# Designing a minibinder against a bacterial esterase

A leucine sits beside an aspartate on one helix of our target, a bacterial esterase, putting a greasy side chain right next to a negative charge. The binding site runs from this pair across a beta strand to another helix. Every structure and outcome here is computed, and none is measured.

Target: MLFLHGAGERGSELDLAATHGPPKLADAGHEFPFVLVTPQCSASSQWVAELSTLSGLIDEVVATHRIDPTRVSVTGLSMGGYGTWSLAVRYPDRFAAIAPICGGMWLQSAAPLRRVPVWTFHGDADDVVPISATEQIVSELRSVGADVRFTRYAGVGHDSWTETYENPEVYDWLLSPRHGR

Starting binder, 73 residues: MKKGPLRVYRLPGDVVVRIRLTPVRRRTLRLELEIPRIRVRVFRQPLQLYGDPATIRAIARRYKRYVIDLARR

Backbone model:
Amino acid sequence: MLFLHGAGERGSELDLAATHGPPKLADAGHEFPFVLVTPQCSASSQWVAELSTLSGLIDEVVATHRIDPTRVSVTGLSMGGYGTWSLAVRYPDRFAAIAPICGGMWLQSAAPLRRVPVWTFHGDADDVVPISATEQIVSELRSVGADVRFTRYAGVGHDSWTETYENPEVYDWLLSPRHGR
Amino acid sequence: MKKGPLRVYRLPGDVVVRIRLTPVRRRTLRLELEIPRIRVRVFRQPLQLYGDPATIRAIARRYKRYVIDLARR
């Protein structure tokens, strides 16, 4: 599983990359049945500028022959939600499933994702990234016959990732072999 | 959490690679890679990996091999 952190965790101090989500749970002693990969974005960059580099990182991890390349998933929050959407659009055949949280896409069609399993999450009171950013992508995916799952958190602001990543169903769903065709 | 020993590899051209393995739980290793510059397409920023010890050690050995191969060029 590839995890993409938010804008606040950029830099060169690696412990920041574990501030939220799966690496936070792993550092607290949670044992995942998968290899978790948590790159740190440089302070001067963003995930949507690093798509080819992230693809290369996946290649290096799967080259150990200990990881099934047909069962790779990506998830991320905020800036990492944007990264998750854009990475899967660029490389739609790489991912068995994706889980973008409180993200969006800039000036791109979601049509390449029509066969990629998607479960996306957003708080409806998010004033940092409006929920309309996810709603527009979900509407486009449904118009091309994609089966997209969308969880809307009523009254939740920008932090929709804490509740999401504490839900064990999210990990069970991402690991499901029935999604990875 | 007690971090494992930091291993530093100094390569020609002032390239430094840092690798740390940290036991997090009985069946989980945390691998830290700092300044990983091996190939044009390789991610150049710090990263962490969590997983079973056998898989994480295999990744660490593969990454170390890339560093050695770049130093020979």

The binder's fourth strand pairs with the target's backbone at Leu36, Thr38 and Gln40. Its third strand faces target Leu14, Asp15 and Asp27, and its helix lies against target Glu60, Thr64 and Arg66. Each mutant is built from the current lead, the best design so far, and compared with it.

Mutant 1. Basically, Tyr66 to Arg pushes predicted binding nowhere. The tyrosine hydrogen-bonds to target Glu60, and the arginine forms a salt bridge there. One polar contact may simply substitute for another, and the lead stays.

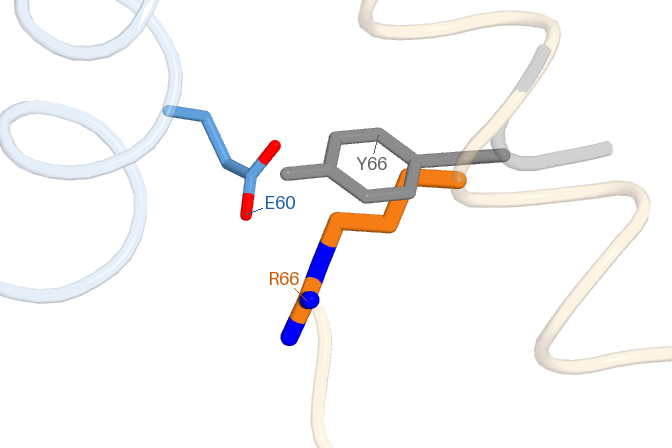
Tyr66 to Arg beside target Glu60, with the old side chain gray, the new one orange and the target's residues blue. Dashes in these pictures mark polar contacts in a single prediction; the discussion ignores those that don't recur across predictions.

Mutant 2. Lys3 to Arg, Arg25 to Ile, Glu32 to Pro and Arg62 to His strongly disfavor predicted binding. No reliable bound structure emerges. Histidine is shorter than arginine and mostly neutral, so it may lose the salt bridge to target Glu60, while proline could disturb the third strand.

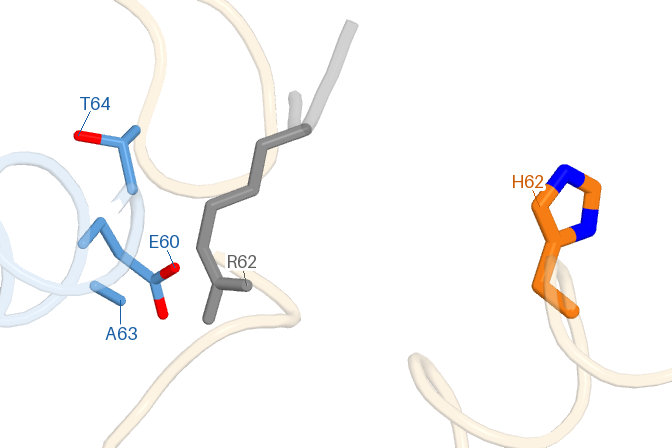
Arg62 to His, laid onto the lead's pose near target Glu60, Ala63 and Thr64.

Mutant 3. Judged against the current lead, the Pro46 to His mutant has a far looser modelled hold. The proline rests against target Ser12 and Leu14 and makes a backbone hydrogen bond with Gln40. The mutant cannot be placed with confidence, so the cause is unclear.

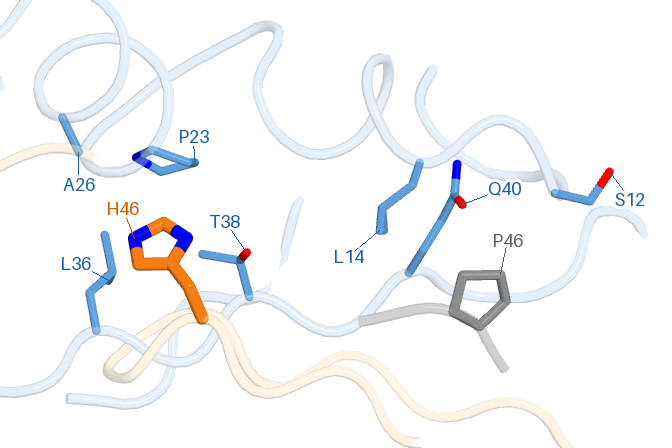
Pro46 to His, laid onto the lead's pose near target Ser12, Leu14 and Gln40.

Mutant 4. With Pro23 to Leu, Val42 to Thr, Tyr50 to Trp and Arg57 to Lys, the predicted hold is about unchanged. Tryptophan keeps the tyrosine's contacts with target Pro23, Ala26, Asp27 and Leu36, and adds Ala18 and Thr38. The other replacements make little or no contact. A larger ring seems to fit here, but the lead stays.

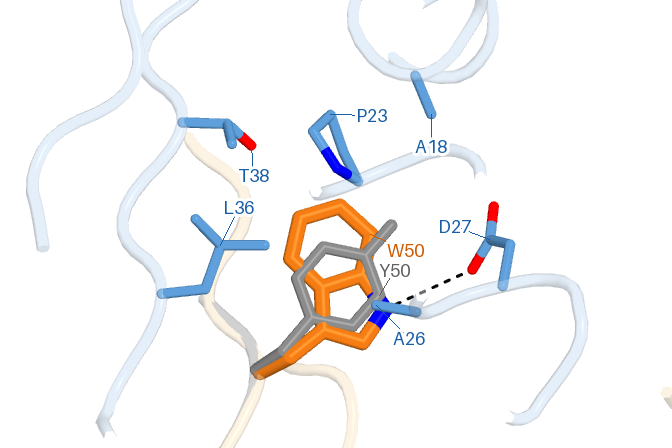
Tyr50 to Trp among target Ala18, Pro23, Ala26, Asp27, Leu36 and Thr38.

Mutant 5. Modelling suggests that, with Glu32 to Arg and Ile59 to Gln, the binder loses much of its affinity. No trustworthy pose remains. Removing a negative charge near target Asp15 looks sensible, but Glu32 also touches target Leu14, and glutamine may suit target Thr64 less well than the nonpolar isoleucine does.

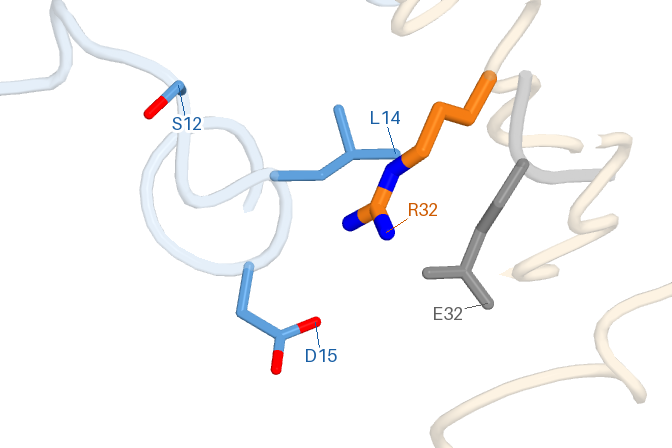
Glu32 to Arg, laid onto the lead's pose near target Ser12, Leu14 and Asp15.

Mutant 6. Gly13 to Asn, Pro36 to Asp and Pro46 to His produce tighter predicted binding, and this becomes the current lead. His46 keeps the backbone bond to target Gln40 but loses the packing against Ser12 and Leu14. The other two make no lasting contact, so contacts do not explain the gain. Since His46 alone fares badly, its companions presumably matter, perhaps through the binder's fold.

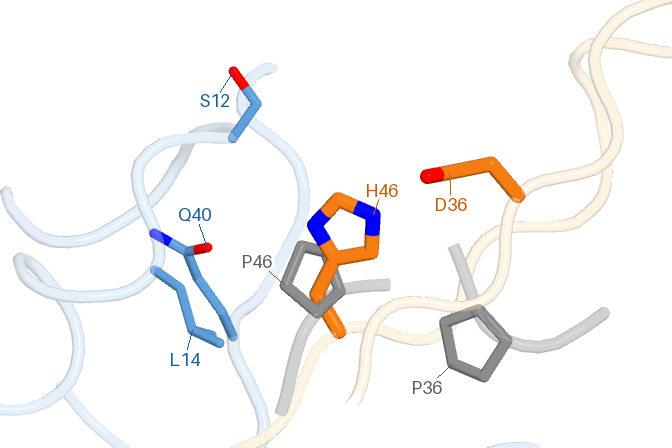
Pro46 to His and Pro36 to Asp, with target Ser12, Leu14 and Gln40.

Mutant 7. Basically, Lys3 to Glu, Arg30 to Tyr, Leu49 to Asn and Arg62 to Lys push predicted binding sharply downward. The complex becomes uncertain. The first two remove positive partners of target Asp15, and asparagine puts a polar group against target Val37. Lys62 at least keeps a positive charge for target Glu60.

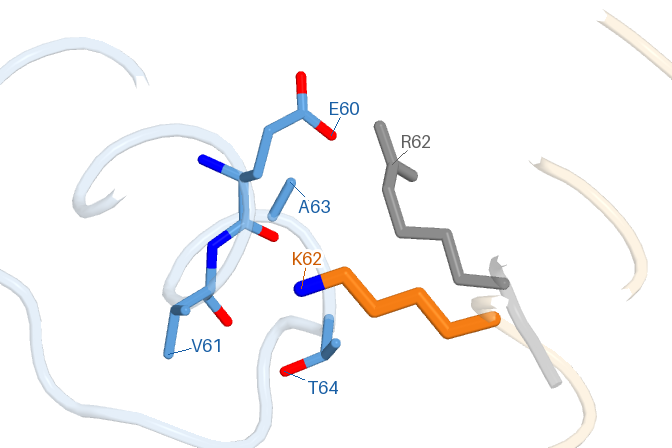
Arg62 to Lys, laid onto the lead's pose near target Glu60, Val61, Ala63 and Thr64.

Mutant 8. Asp36 to Arg, Arg44 to Glu and Tyr50 to Trp greatly disfavor binding in the model. No dependable pose is found. Glutamate cannot donate the hydrogen bonds that Arg44 gives to the backbone of target Gly11 and Gln40. Trp50 is tolerated in mutant 4, so the two charge reversals may matter more.

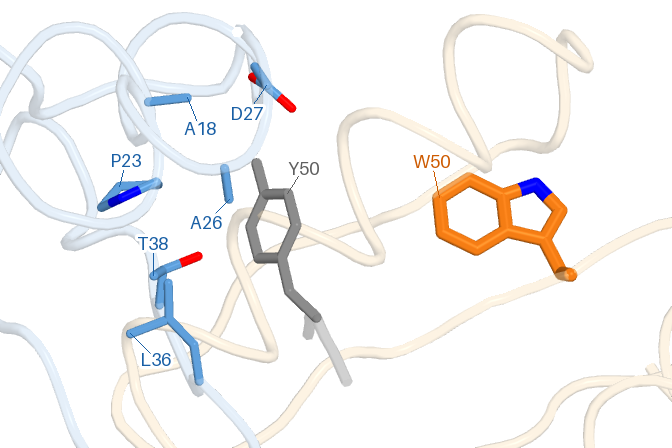
Tyr50 to Trp, laid onto the lead's pose near target Pro23, Ala26, Asp27 and Leu36.

Mutant 9. With Arg44 to Gln, Gln45 to Leu, Leu47 to Ile and Tyr50 to Arg, the computed hold is far looser than the lead's. All four lie on the pairing strand, and the binder has no clear placement. Leu47 covers target Pro39 and Leu57, and Tyr50 fills a largely nonpolar patch that probably suits arginine poorly.

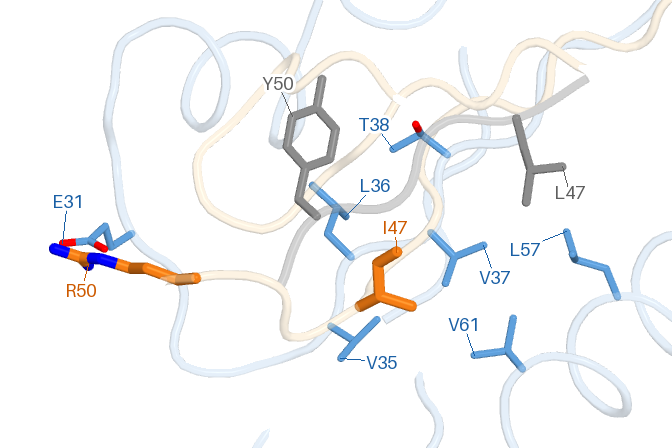
Tyr50 to Arg and Leu47 to Ile, laid onto the lead's pose near target Leu36, Val37, Thr38 and Leu57.

Mutant 10. In this Tyr66 to Arg mutant, the predicted hold is much weaker. Tyr66 has no stable target contact in the current lead, so contacts do not explain why the pose is lost. The same replacement is neutral in mutant 1, which shows that background matters.

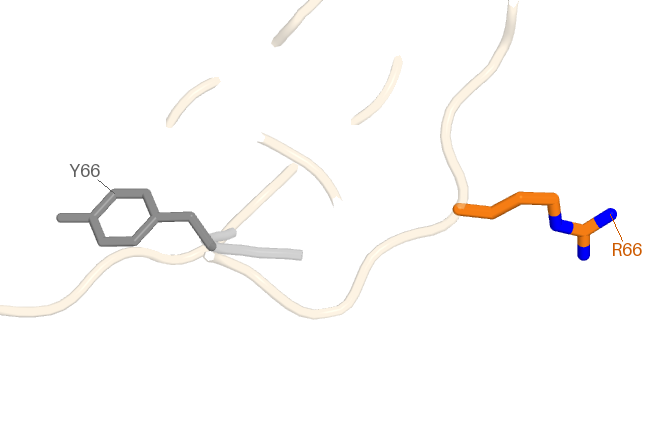
Tyr66 to Arg, laid onto the lead's pose, with no target residue close enough to draw.

Mutant 11. Modelling suggests that Asp14 to Gly costs the binder a great deal of affinity. Neither side of this loop replacement involves a lasting target contact. Yet binder Thr28 loses its hydrogen bond to target Glu31, and binder Arg62 its salt bridge to target Glu60. A floppier loop may unsettle the fold.

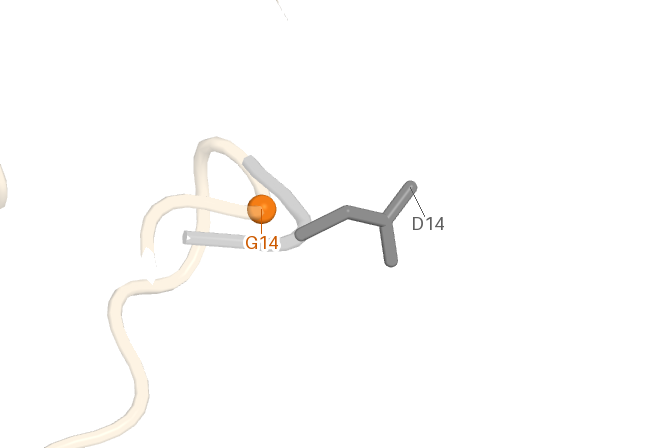
Asp14 to Gly, with no target residue close enough to draw.

Mutant 12. Arg30 to Lys produces tighter predicted binding and gives a new lead. Arginine bridges target Asp15 and Asp27, whereas lysine pairs only with Asp27. Binder Thr28 gains a backbone hydrogen bond to target Glu31, so the slimmer side chain may let this region settle better.

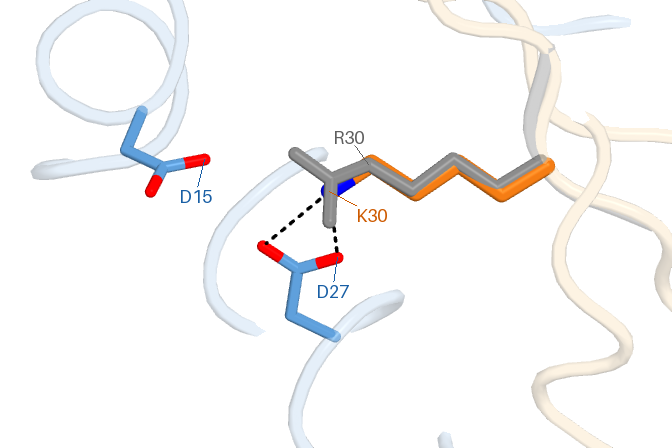
Arg30 to Lys beside target Asp15 and Asp27.

Mutant 13. Basically, Arg25 to Ile, Tyr50 to Gln and Tyr63 to Phe push predicted binding far downward. The pose is again unreliable. Isoleucine cannot repeat Arg25's hydrogen bond to the backbone of target Gly29, and glutamine lacks the ring that covers target Pro23, Ala26 and Leu36. Phe63 keeps a ring where tyrosine meets target Glu60.

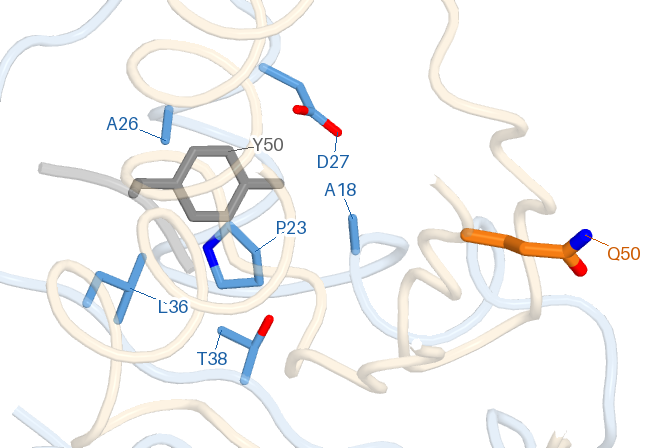
Tyr50 to Gln, laid onto the lead's pose near target Pro23, Ala26, Asp27 and Leu36.

Mutant 14. Arg25 to Leu, Asp52 to Glu, Thr55 to Ser and Tyr63 to Asn heavily disfavor predicted binding. No convincing complex forms. Leucine removes a positive charge near target Glu31, serine offers less surface to target Val35, Arg66 and Ile67, and asparagine removes the ring against target Glu60. Any of these could contribute.

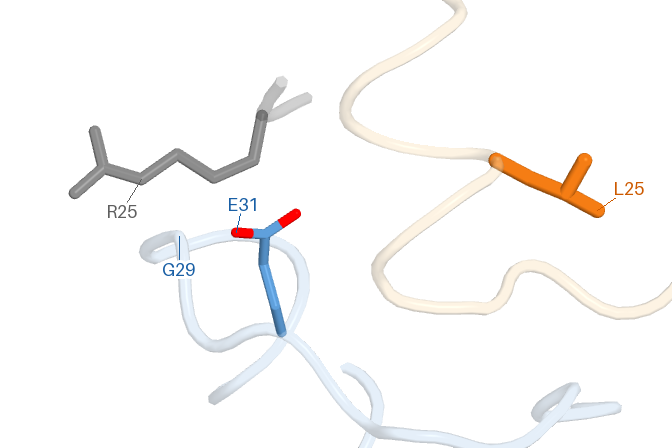
Arg25 to Leu, laid onto the lead's pose near target Gly29 and Glu31.

Mutant 15. Judged against the current lead, the mutant with Gln48 to Arg and Tyr63 to Phe has a looser predicted hold. Arg48 keeps the backbone bonds to target Thr38 and gains a salt bridge to Asp15, but stops packing against Leu14. Phe63 touches target Leu57 and Val61 as well as Glu60. Added contacts evidently do not guarantee a gain, and the lead stays.

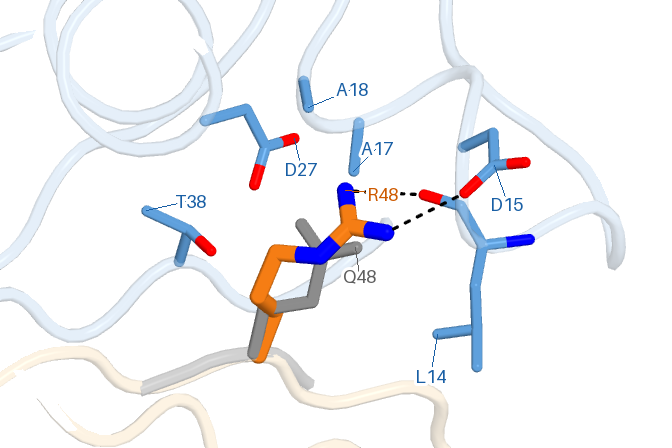
Gln48 to Arg near target Leu14, Asp15, Asp27 and Thr38.

Mutant 16. With Val15 to Thr and Tyr66 to Arg, the modelled hold is stronger, and this becomes the lead. Where tyrosine only leans on target Glu60, arginine forms a salt bridge and also reaches Gly56. Binder Lys30 now meets target Leu14 and Asp15. Thr15 has no lasting contact, but given mutants 1 and 10, Arg66 may need help from it or from Lys30.

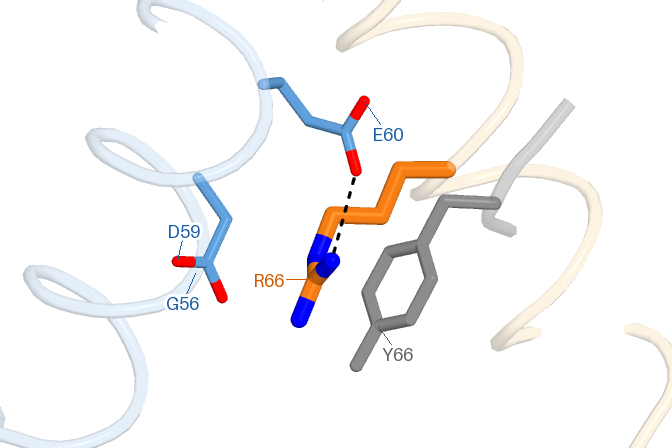
Tyr66 to Arg near target Gly56, Asp59 and Glu60, with the old binder laid onto the new pose.

Mutant 17. Modelling suggests that, with Lys30 to Arg, Ile38 to Gly, Arg44 to Glu and Ala54 to Glu, the binder gains affinity. All four are carried forward. Glu54 turns a glancing contact with target Arg66 into a salt bridge, and binder Thr55 gains a hydrogen bond there, a plausible but unproven source of the gain. Arg30 keeps lysine's contacts with target Leu14 and Asp15, while Gly38 and Glu44 make little or no contact.

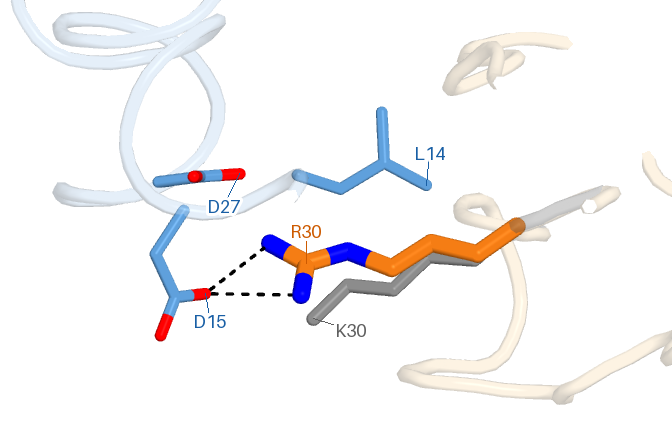
Lys30 to Arg near target Leu14, Asp15 and Asp27.

Mutant 18. Arg30 to Leu, Leu31 to Lys, Leu49 to Ala and Glu54 to Asp produce far looser predicted binding. No credible pose survives. Leucine cannot pair with target Asp15, alanine offers little to target Val37, and the shorter aspartate may fall short of target Arg66. Lys31 also charges a strand position that only grazes the target.

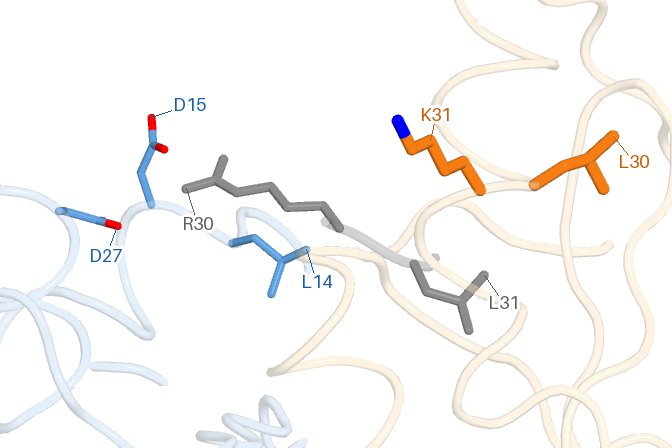
Arg30 to Leu and Leu31 to Lys, laid onto the lead's pose near target Leu14, Asp15 and Asp27.

The best design overall is mutant 17, which also carries replacements from mutants 6, 12 and 16. It is predicted to bind far better than the starting binder, with a confidently modelled interface.

Final binder: MKKGPLRVYRLPNDTVVRIRLTPVRRRTLRLELEIDRGRVRVFEQHLQLYGDPETIRAIARRYKRRVIDLARR

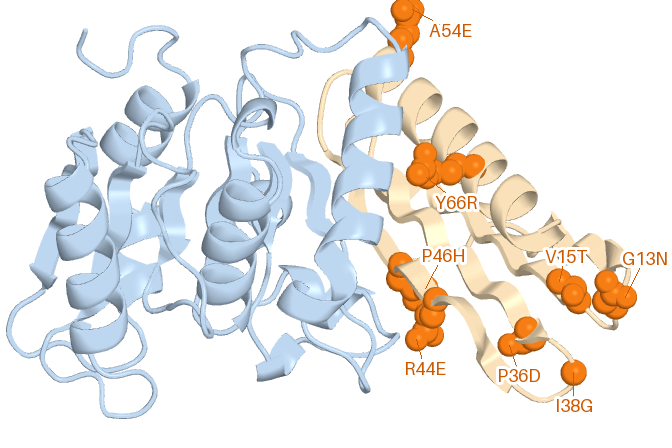
The final complex, with the target pale blue, the binder pale orange and side chains that differ from the start as orange spheres.

What does this target want? The predictions favor a binder strand whose positions 46, 48 and 50 pair with the backbone of target Gln40, Thr38 and Leu36. Along it, they favor leucines at 47 and 49 against target Pro39 and Val37, and an aromatic ring at 50 against target Ala26 and Leu36.

Around that strand, they favor complementary charges: binder Arg25 for target Asp27, arginine or lysine at 30 for target Asp15 or Asp27, and binder Arg62 and Arg66 for target Glu60. The target's own Arg66 is met by binder Asp52, Glu54 and Thr55.

The predictions argue against uncharged residues at binder positions 25 and 30, small or polar ones at 49, and losing the ring at 50, though all are tested only in combination. They also disfavor glycine at binder position 14, away from the interface. His46 and Arg66 in the binder are favored only in certain backgrounds, so neither should be transplanted alone.